# Nanobody design against a Camelimonas head-tail adaptor

The target was a head-tail adaptor from Camelimonas, possibly a single domain of the protein.

Target sequence: MNATGVNGGGSRRRRIIIEQAVDTPDGAGGFSRVWSPQAAVWASFRLIRAAPRDMADRPALAVVWSVRLRWRDDLDGTRRLRDGARIFTILGGGDPDGRKAWLDVRVEEETA

Starting nanobody, numbered sequentially along the chain: EVQLVESGGGLVQAGGSLRLSCVASGITIRNNIMAWYRQPPGNERDWVATIVGKVIDYADSVKGRFTVSRDNAKNTLYLQMNSLEPEDTATYYCWDQDNDIWGQGTLVTVSS

Modelled complex:
Amino acid sequence: MNATGVNGGGSRRRRIIIEQAVDTPDGAGGFSRVWSPQAAVWASFRLIRAAPRDMADRPALAVVWSVRLRWRDDLDGTRRLRDGARIFTILGGGDPDGRKAWLDVRVEEETA
Amino acid sequence: EVQLVESGGGLVQAGGSLRLSCVASGITIRNNIMAWYRQPPGNERDWVATIVGKVIDYADSVKGRFTVSRDNAKNTLYLQMNSLEPEDTATYYCWDQDNDIWGQGTLVTVSS
Repeated sequence: MNATGVNGGGSRRRRIIIEQAVDTPDGAGGFSRVWSPQAAVWASFRLIRAAPRDMADRPALAVVWSVRLRWRDDLDGTRRLRDGARIFTILGGGDPDGRKAWLDVRVEEETA
Repeated sequence: EVQLVESGGGLVQAGGSLRLSCVASGITIRNNIMAWYRQPPGNERDWVATIVGKVIDYADSVKGRFTVSRDNAKNTLYLQMNSLEPEDTATYYCWDQDNDIWGQGTLVTVSS
């Protein structure tokens, strides 16, 4: 028994988490990043691209989504989207009709 | 074995209260996106609430009447349901969104 459309790639509404990066010094001249939940929102995902490519030295599939949210002005490079174990890096976005009702965010799904 | 087990459902008069429990075993739910869903008889599963960290959000239909909490020491998620209405009649499921694991559900019947 499952939530309708949880694993699908189509345009279905899902409850997702917006997370904030918190970088702390690691004591070795670098930083350790922790992601802190900030808000739960409804989101609709539309697949833009799932392109296979030649394997070099990393996973082979680039998966890019368009994610539609209610308007907000706080999504920048310090934020990411999370849907359970699925992680999405924000690539860019904008207000699709200029009315500040919606926000279309382009994201790349992290793969292991 | 990873398992979520709901309990606390039953028959209650309109205006009454129930507290549902969801006990997790085989996993630790402290940092996971956890949710309550409900399925009214003959209908699709509806979202009720989501909790991750300090972020908690509710469906409009239950806001102000239902409260989600988590006891990390007991690895248990709770749903306190107050001011119950006949429209709240449903099988209630807890969901670990990170692991994509559902409980078996607990039936709540609200009589007028």

All structures and binding effects described here were computed, not measured, and may be mistaken.

## CDR1 and CDR2 around the target's Arg15

Round 1 tested p.Asp57Tyr in the nanobody's CDR2, and computed binding went down sharply. Asp57 had formed a salt bridge with the target's Arg15, whereas the tyrosine variant could not be placed on the target with confidence. Tyrosine is neutral and much larger than aspartate, so losing the charge pair was a likely cause. The starting nanobody remained the working design.

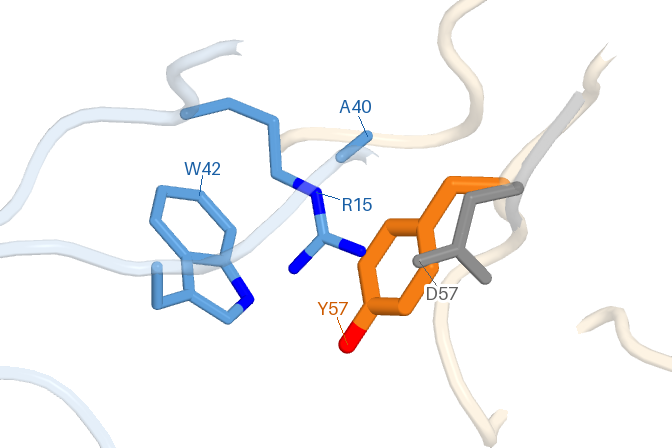
The p.Asp57Tyr variant overlaid on the earlier pose near target Arg15, Ala40 and Trp42, with the old side chain in gray, the new one in orange and target residues in blue. These views use one predicted model apiece and draw its polar contacts as dashes; a bond that most other predictions lack is treated as absent in the text.

Round 2 combined p.Ile33Leu in CDR1 with p.Thr50Asp in CDR2, and the prediction was essentially unchanged. Ile33 had rested against the target's Ile17 and Arg82, while Leu33 lay against Arg15 and Ile17. Thr50 had only grazed the target's Arg15 and Ile17, but Asp50 formed a salt bridge with Arg15.

The nanobody also shifted on the target. Its Asn31 lost a backbone hydrogen bond to the target's Arg82, and its Gln97 lost contact with the target's Gly84. These losses may have cancelled the benefit of the new charge pair, although the effects of the two mutations could not be separated. Neither was kept.

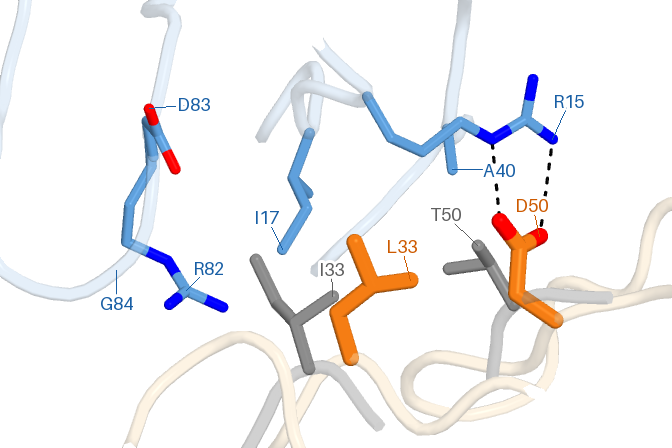
The p.Ile33Leu and p.Thr50Asp mutations, shown with target residues including Arg15, Ile17 and Arg82.

## CDR2 and CDR3 along the target's strands and loops

In round 3, p.Val55Leu in CDR2 and p.Trp95Leu in CDR3 together gave a predicted gain. Val55 had covered the target's Pro37, Gln38 and Ala39. The longer Leu55 kept those contacts and also reached Ile17, a suitable partner for a nonpolar side chain. Trp95 had touched Ala3 in the target's N-terminal loop, whereas Leu95 made no consistent contact with the target.

Elsewhere in the nanobody, Ile33 gained contact with the target's Gly84, and framework residue Trp102 lost contact with the target's Ala3. Fuller coverage of the nonpolar patch was a plausible explanation for the gain, but neither mutation was tested alone. Both were carried into the working design.

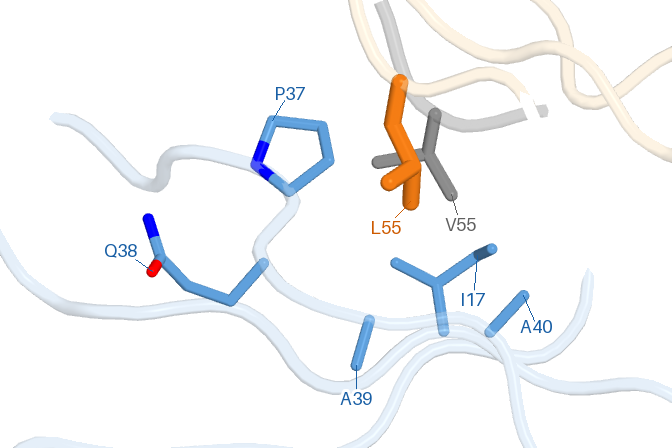
The p.Val55Leu mutation beside target Ile17 and the stretch from Pro37 to Ala40.

Round 4 introduced p.Asp98Glu in CDR3, and the variant was predicted to bind far worse. Asp98 had made a salt bridge with the target's Arg82 while sitting against Gly84. With glutamate, no reliable binding arrangement emerged. The negative charge was preserved, so the extra methylene group may have put the carboxylate in the wrong place or crowded the target's loop. Asp98 was retained.

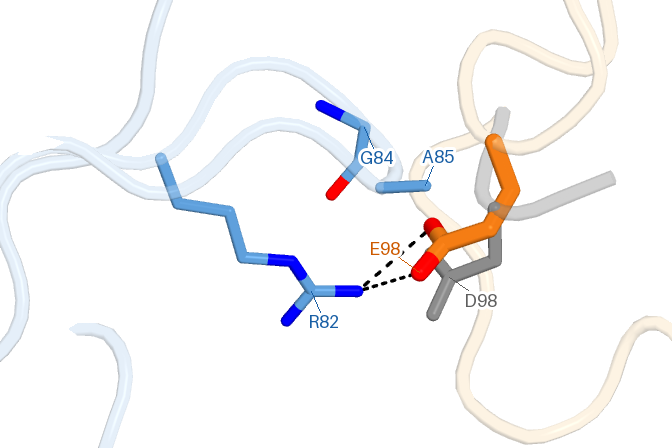
The p.Asp98Glu mutation with target Arg82, Gly84 and Ala85.

With p.Leu55Met in round 5, the modelled interaction got much weaker. The nanobody's Leu55 had spanned the target's Ile17, Pro37, Gln38 and Ala39. Met55 touched only Ala39 and Ala40, and the nanobody settled in a different position. Methionine is also nonpolar, but its flexible, unbranched chain apparently did not hold the Ile17 and Pro37 end of the patch. The working design kept leucine.

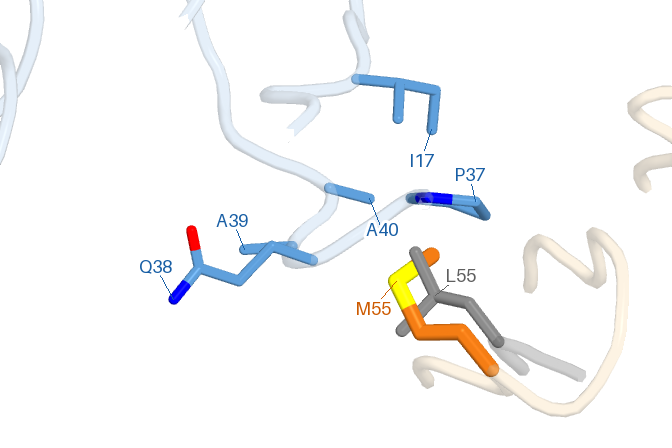
The p.Leu55Met mutation alongside target Ile17, Pro37, Gln38, Ala39 and Ala40.

Round 6 tried p.Ile33Thr in CDR1, which came out about level with the working design in the prediction. Ile33 had fitted against the target's Ile17, Arg82 and Gly84, and the smaller, more polar threonine only brushed them. The nanobody's Asn31 also lost its backbone hydrogen bond to the target's Arg82. The contacts did not explain why these losses cost so little, though the result suggested that isoleucine's full bulk was unnecessary. The mutation was not adopted.

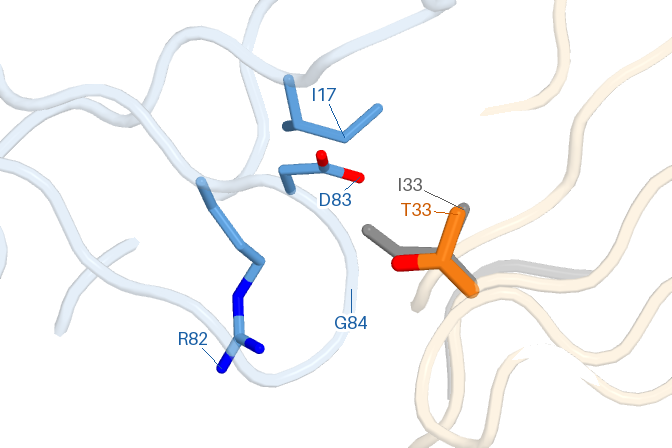
The p.Ile33Thr mutation with target Ile17, Arg82, Asp83 and Gly84.

In round 7, p.Leu55Asn in CDR2 produced a large predicted loss. Leucine's contacts with the target's Ile17 and Pro37 to Ala39 gave way to a complex too uncertain to interpret. Asparagine is close to leucine in shape, but it ends in a polar amide that is costly to bury without hydrogen-bond partners. That probably made it a poor match for this mostly nonpolar surface, and Leu55 stayed.

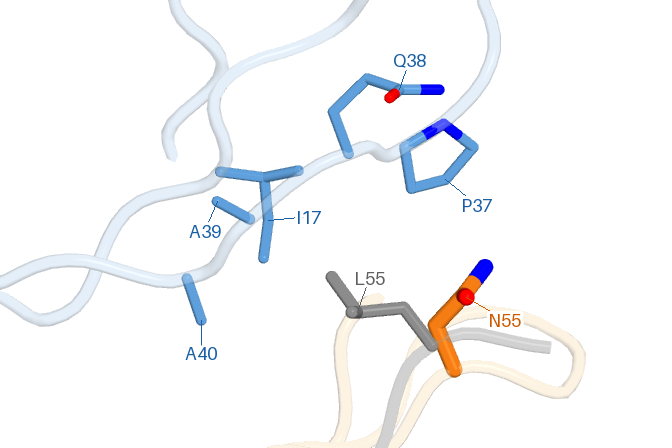
The p.Leu55Asn variant superimposed on the earlier pose, with target Ile17 and Pro37 to Ala40.

## CDR1 and CDR3 beside the target's Arg82 to Gly84

Round 8 made the CDR1 mutation p.Asn31Arg, and computed binding hardly moved. Both Asn31 and Arg31 formed a hydrogen bond to the target's Arg82 through the nanobody's backbone. A bond of this kind can survive a change of side chain as long as the loop keeps its shape. The arginine added no contact of its own, and the working design kept asparagine.

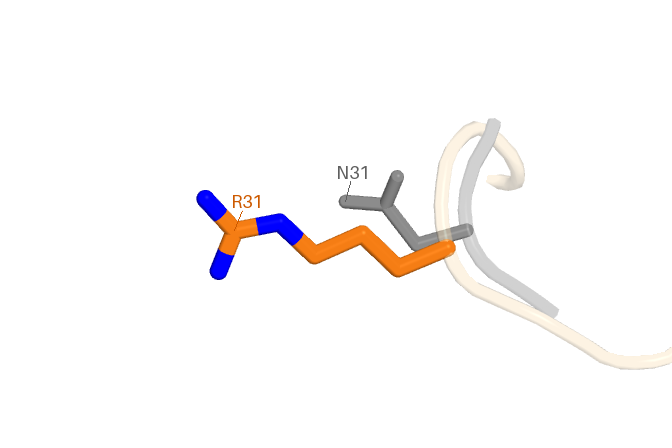
The p.Asn31Arg mutation, with no target residue near enough to be drawn.

The mutation in round 9 was p.Gln97Glu in CDR3, and it came out far behind in the prediction. Gln97 had hydrogen-bonded to the backbone of the target's Arg15 and to Asp83, and had also leaned on Gly84. The glutamate variant had no dependable position on the target.

Glutamine's amide can both donate and accept hydrogen bonds, whereas charged glutamate can only accept them. The mutation also brought a negative charge to a site beside the target's Asp83. Either effect could have accounted for the loss, and Gln97 was kept.

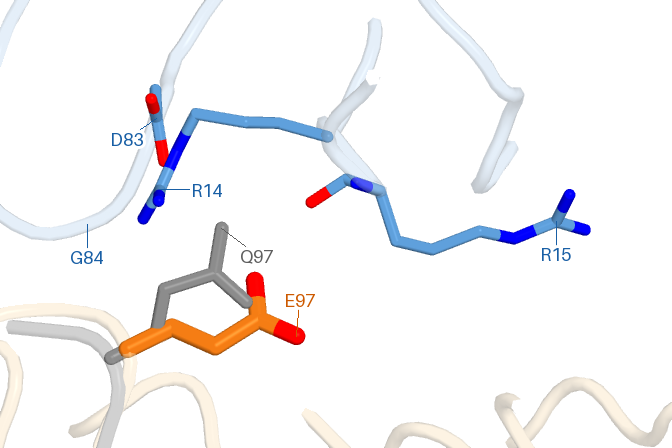
The p.Gln97Glu variant overlaid on the earlier pose, with target Arg14, Arg15, Asp83 and Gly84.

Round 10 tested p.Asn31Trp in CDR1, and the modelled interaction became much weaker. Asn31 had supplied the backbone hydrogen bond to the target's Arg82, but the tryptophan variant yielded no trustworthy complex. Since the long arginine had been tolerated, size alone was an incomplete explanation. The rigid aromatic ring may have disturbed the loop, though the contacts could not show this. The mutation was discarded.

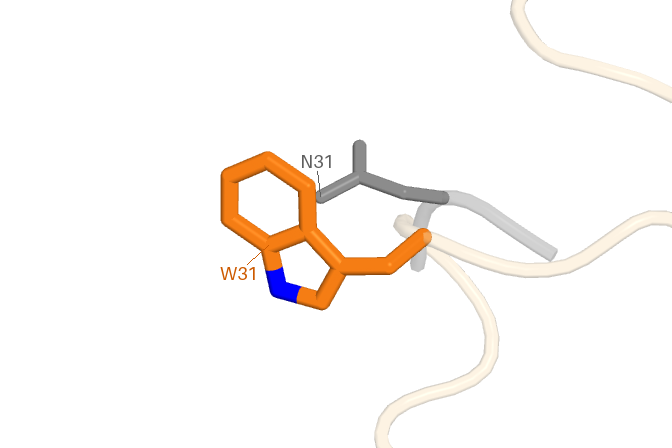
The p.Asn31Trp variant set onto the earlier pose, with no target residue close enough to appear.

In round 11, p.Ile33Val was introduced in CDR1, and computed binding went up. Val33 touched the same target residues as Ile33 had: Ile17, Arg82 and Gly84. The new contact appeared in CDR3, where the nanobody's Asp98 now also reached the target's Ala85.

Removing a methyl group may have let the neighboring loops seat more closely. Threonine, which is about the size of valine, had brought no predicted gain, so the benefit seemed to require a side chain that was both small and nonpolar. Val33 joined Leu55 and Leu95 in the working design.

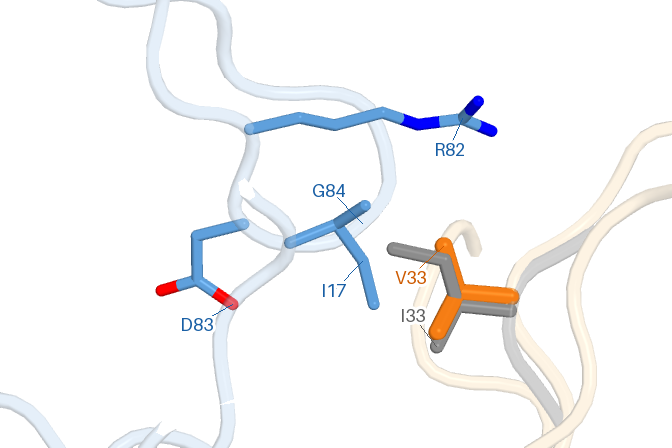
The p.Ile33Val mutation next to target Ile17, Arg82, Asp83 and Gly84.

## CDR2 against the target's Ile17 and Pro37 to Ala40

Round 12 applied p.Val52Met in CDR2 to the new working design, and the result was a large predicted loss. Val52 had sat against the target's Ile17 and Pro37, the same residues that the nanobody's Leu55 reached. The placement of the methionine variant was too uncertain to assign contacts. A longer side chain may not have fitted the space that suited compact valine, and Val52 was retained.

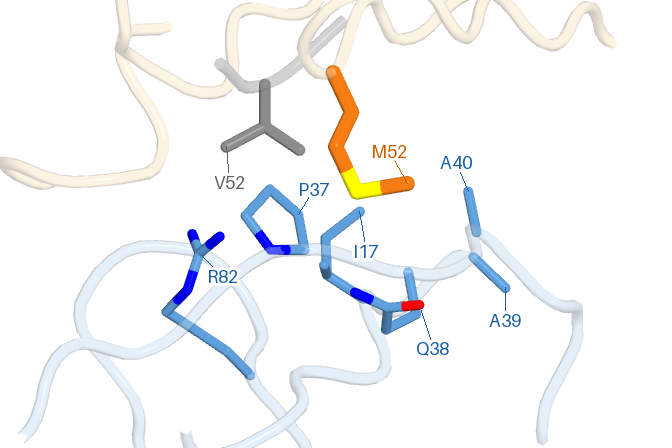
The p.Val52Met mutation with target residues including Ile17, Pro37 and Arg82.

Round 13 paired p.Asn32Leu in CDR1 with p.Leu55Arg in CDR2, and this variant was predicted to bind much worse. Asn32 had made only glancing contact with the target's Arg82, while Leu55 had covered Ile17 and Pro37 to Ala39. No convincing complex was obtained after the change. Placing a long, charged side chain on that nonpolar patch was a plausible cause, in line with the other replacements of Leu55. A contribution from Leu32 could not be excluded, and both mutations were dropped.

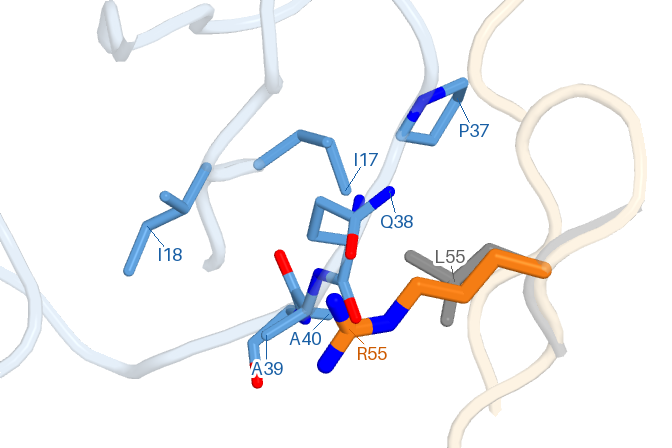
The p.Leu55Arg mutation overlaid on the earlier pose, with target Ile17, Ile18 and Pro37 to Ala40.

In round 14, p.Asp57Gly in CDR2 sent computed binding steeply down. In the working design, Asp57 had formed its salt bridge with the target's Arg15 and also touched Ala40. Glycine has no side chain to do either, and the variant could not be positioned reliably. Bulky tyrosine and tiny glycine had now both caused large predicted losses, which pointed to the missing carboxylate as the shared cause. Asp57 stayed.

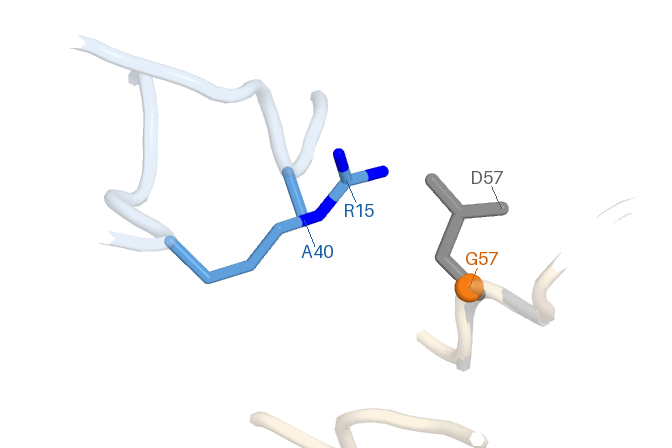
The p.Asp57Gly variant superimposed on the earlier pose, with target Arg15 and Ala40.

Round 15 tested p.Leu55Ile in CDR2, which fell far behind the working design in the prediction. Leu55 had lain across the target's Ile17, Pro37, Gln38 and Ala39, but its isomer gave no well-defined complex. The two have the same volume and similar hydrophobicity, so shape was the likely difference. Isoleucine branches nearer the backbone, yet so does valine, which had contacted this patch in the starting design. The size of the loss was therefore not fully explained, and leucine was kept.

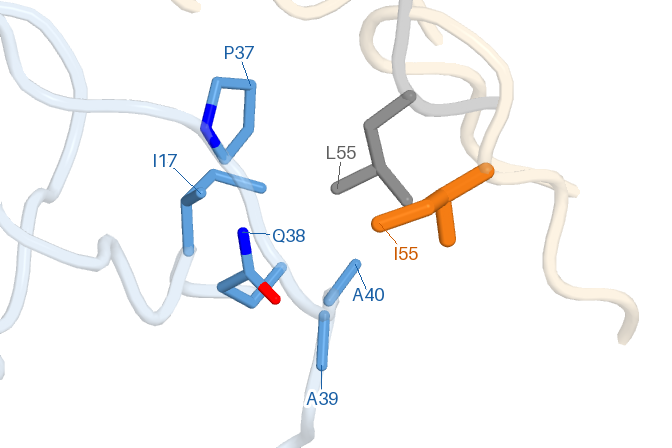
The p.Leu55Ile mutation with target Ile17 and Pro37 to Ala40.

Round 16 combined p.Thr50Ala and p.Val52Ala in CDR2, and the modelled interaction weakened greatly. Thr50 had only skimmed the target's Arg15 and Ile17, whereas Val52 had been in firm contact with Ile17 and Pro37. With both shortened, the nanobody had no clear placement on the target. Alanine at position 52 may have left a gap over the nonpolar patch, but the pair did not show which mutation was responsible. Neither was carried forward.

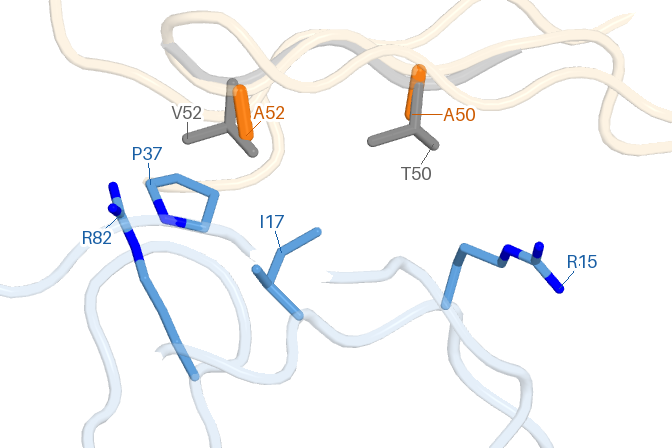
The p.Thr50Ala and p.Val52Ala variant overlaid on the earlier pose, with target Arg15, Ile17, Pro37 and Arg82.

## The whole interface

The best design overall came from round 11 and carried p.Ile33Val, p.Val55Leu and p.Trp95Leu. It was predicted to bind far better than the starting nanobody, although confidence in its modelled interface was only moderate.

Final nanobody: EVQLVESGGGLVQAGGSLRLSCVASGITIRNNVMAWYRQPPGNERDWVATIVGKLIDYADSVKGRFTVSRDNAKNTLYLQMNSLEPEDTATYYCLDQDNDIWGQGTLVTVSS

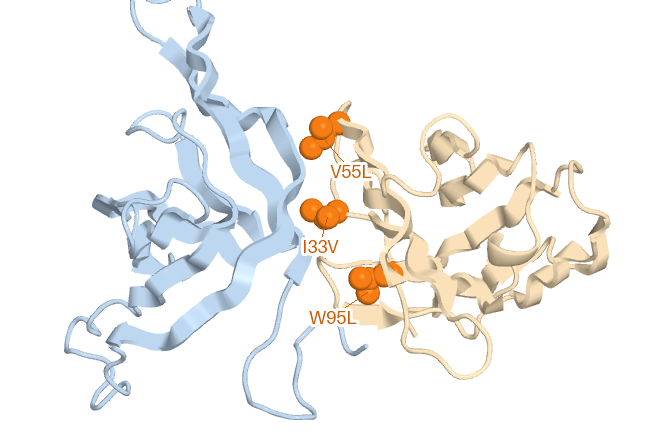
The final complex, with the target in pale blue, the nanobody in pale orange and the side chains that differ from the start as orange spheres.

The predictions favored a binder that met the target's arginines with short acidic side chains: Asp57 for Arg15 and Asp98 for Arg82. Between the target's Arg15 backbone and Asp83, they favored the neutral amide of the nanobody's Gln97. Framework residue Trp47 lay against the target's Arg15 and Trp42 in both the starting and final designs, but was never varied.

Around the target's Ile17 and Pro37, the preference was for nonpolar side chains of a particular size and shape: valine at nanobody positions 33 and 52, and leucine at 55. Position 31 bonded to the target's Arg82 through its backbone and accepted either asparagine or arginine. The contact between the nanobody's Trp95 and the target's Ala3 appeared dispensable.

The predictions argued against removing the charge at nanobody position 57, lengthening the acid at 98, introducing a negative charge at 97, or placing tryptophan at 31. They also disfavored methionine at 52, shortening 50 and 52 together, and every tested replacement for Leu55, including ones as chemically close as methionine and isoleucine.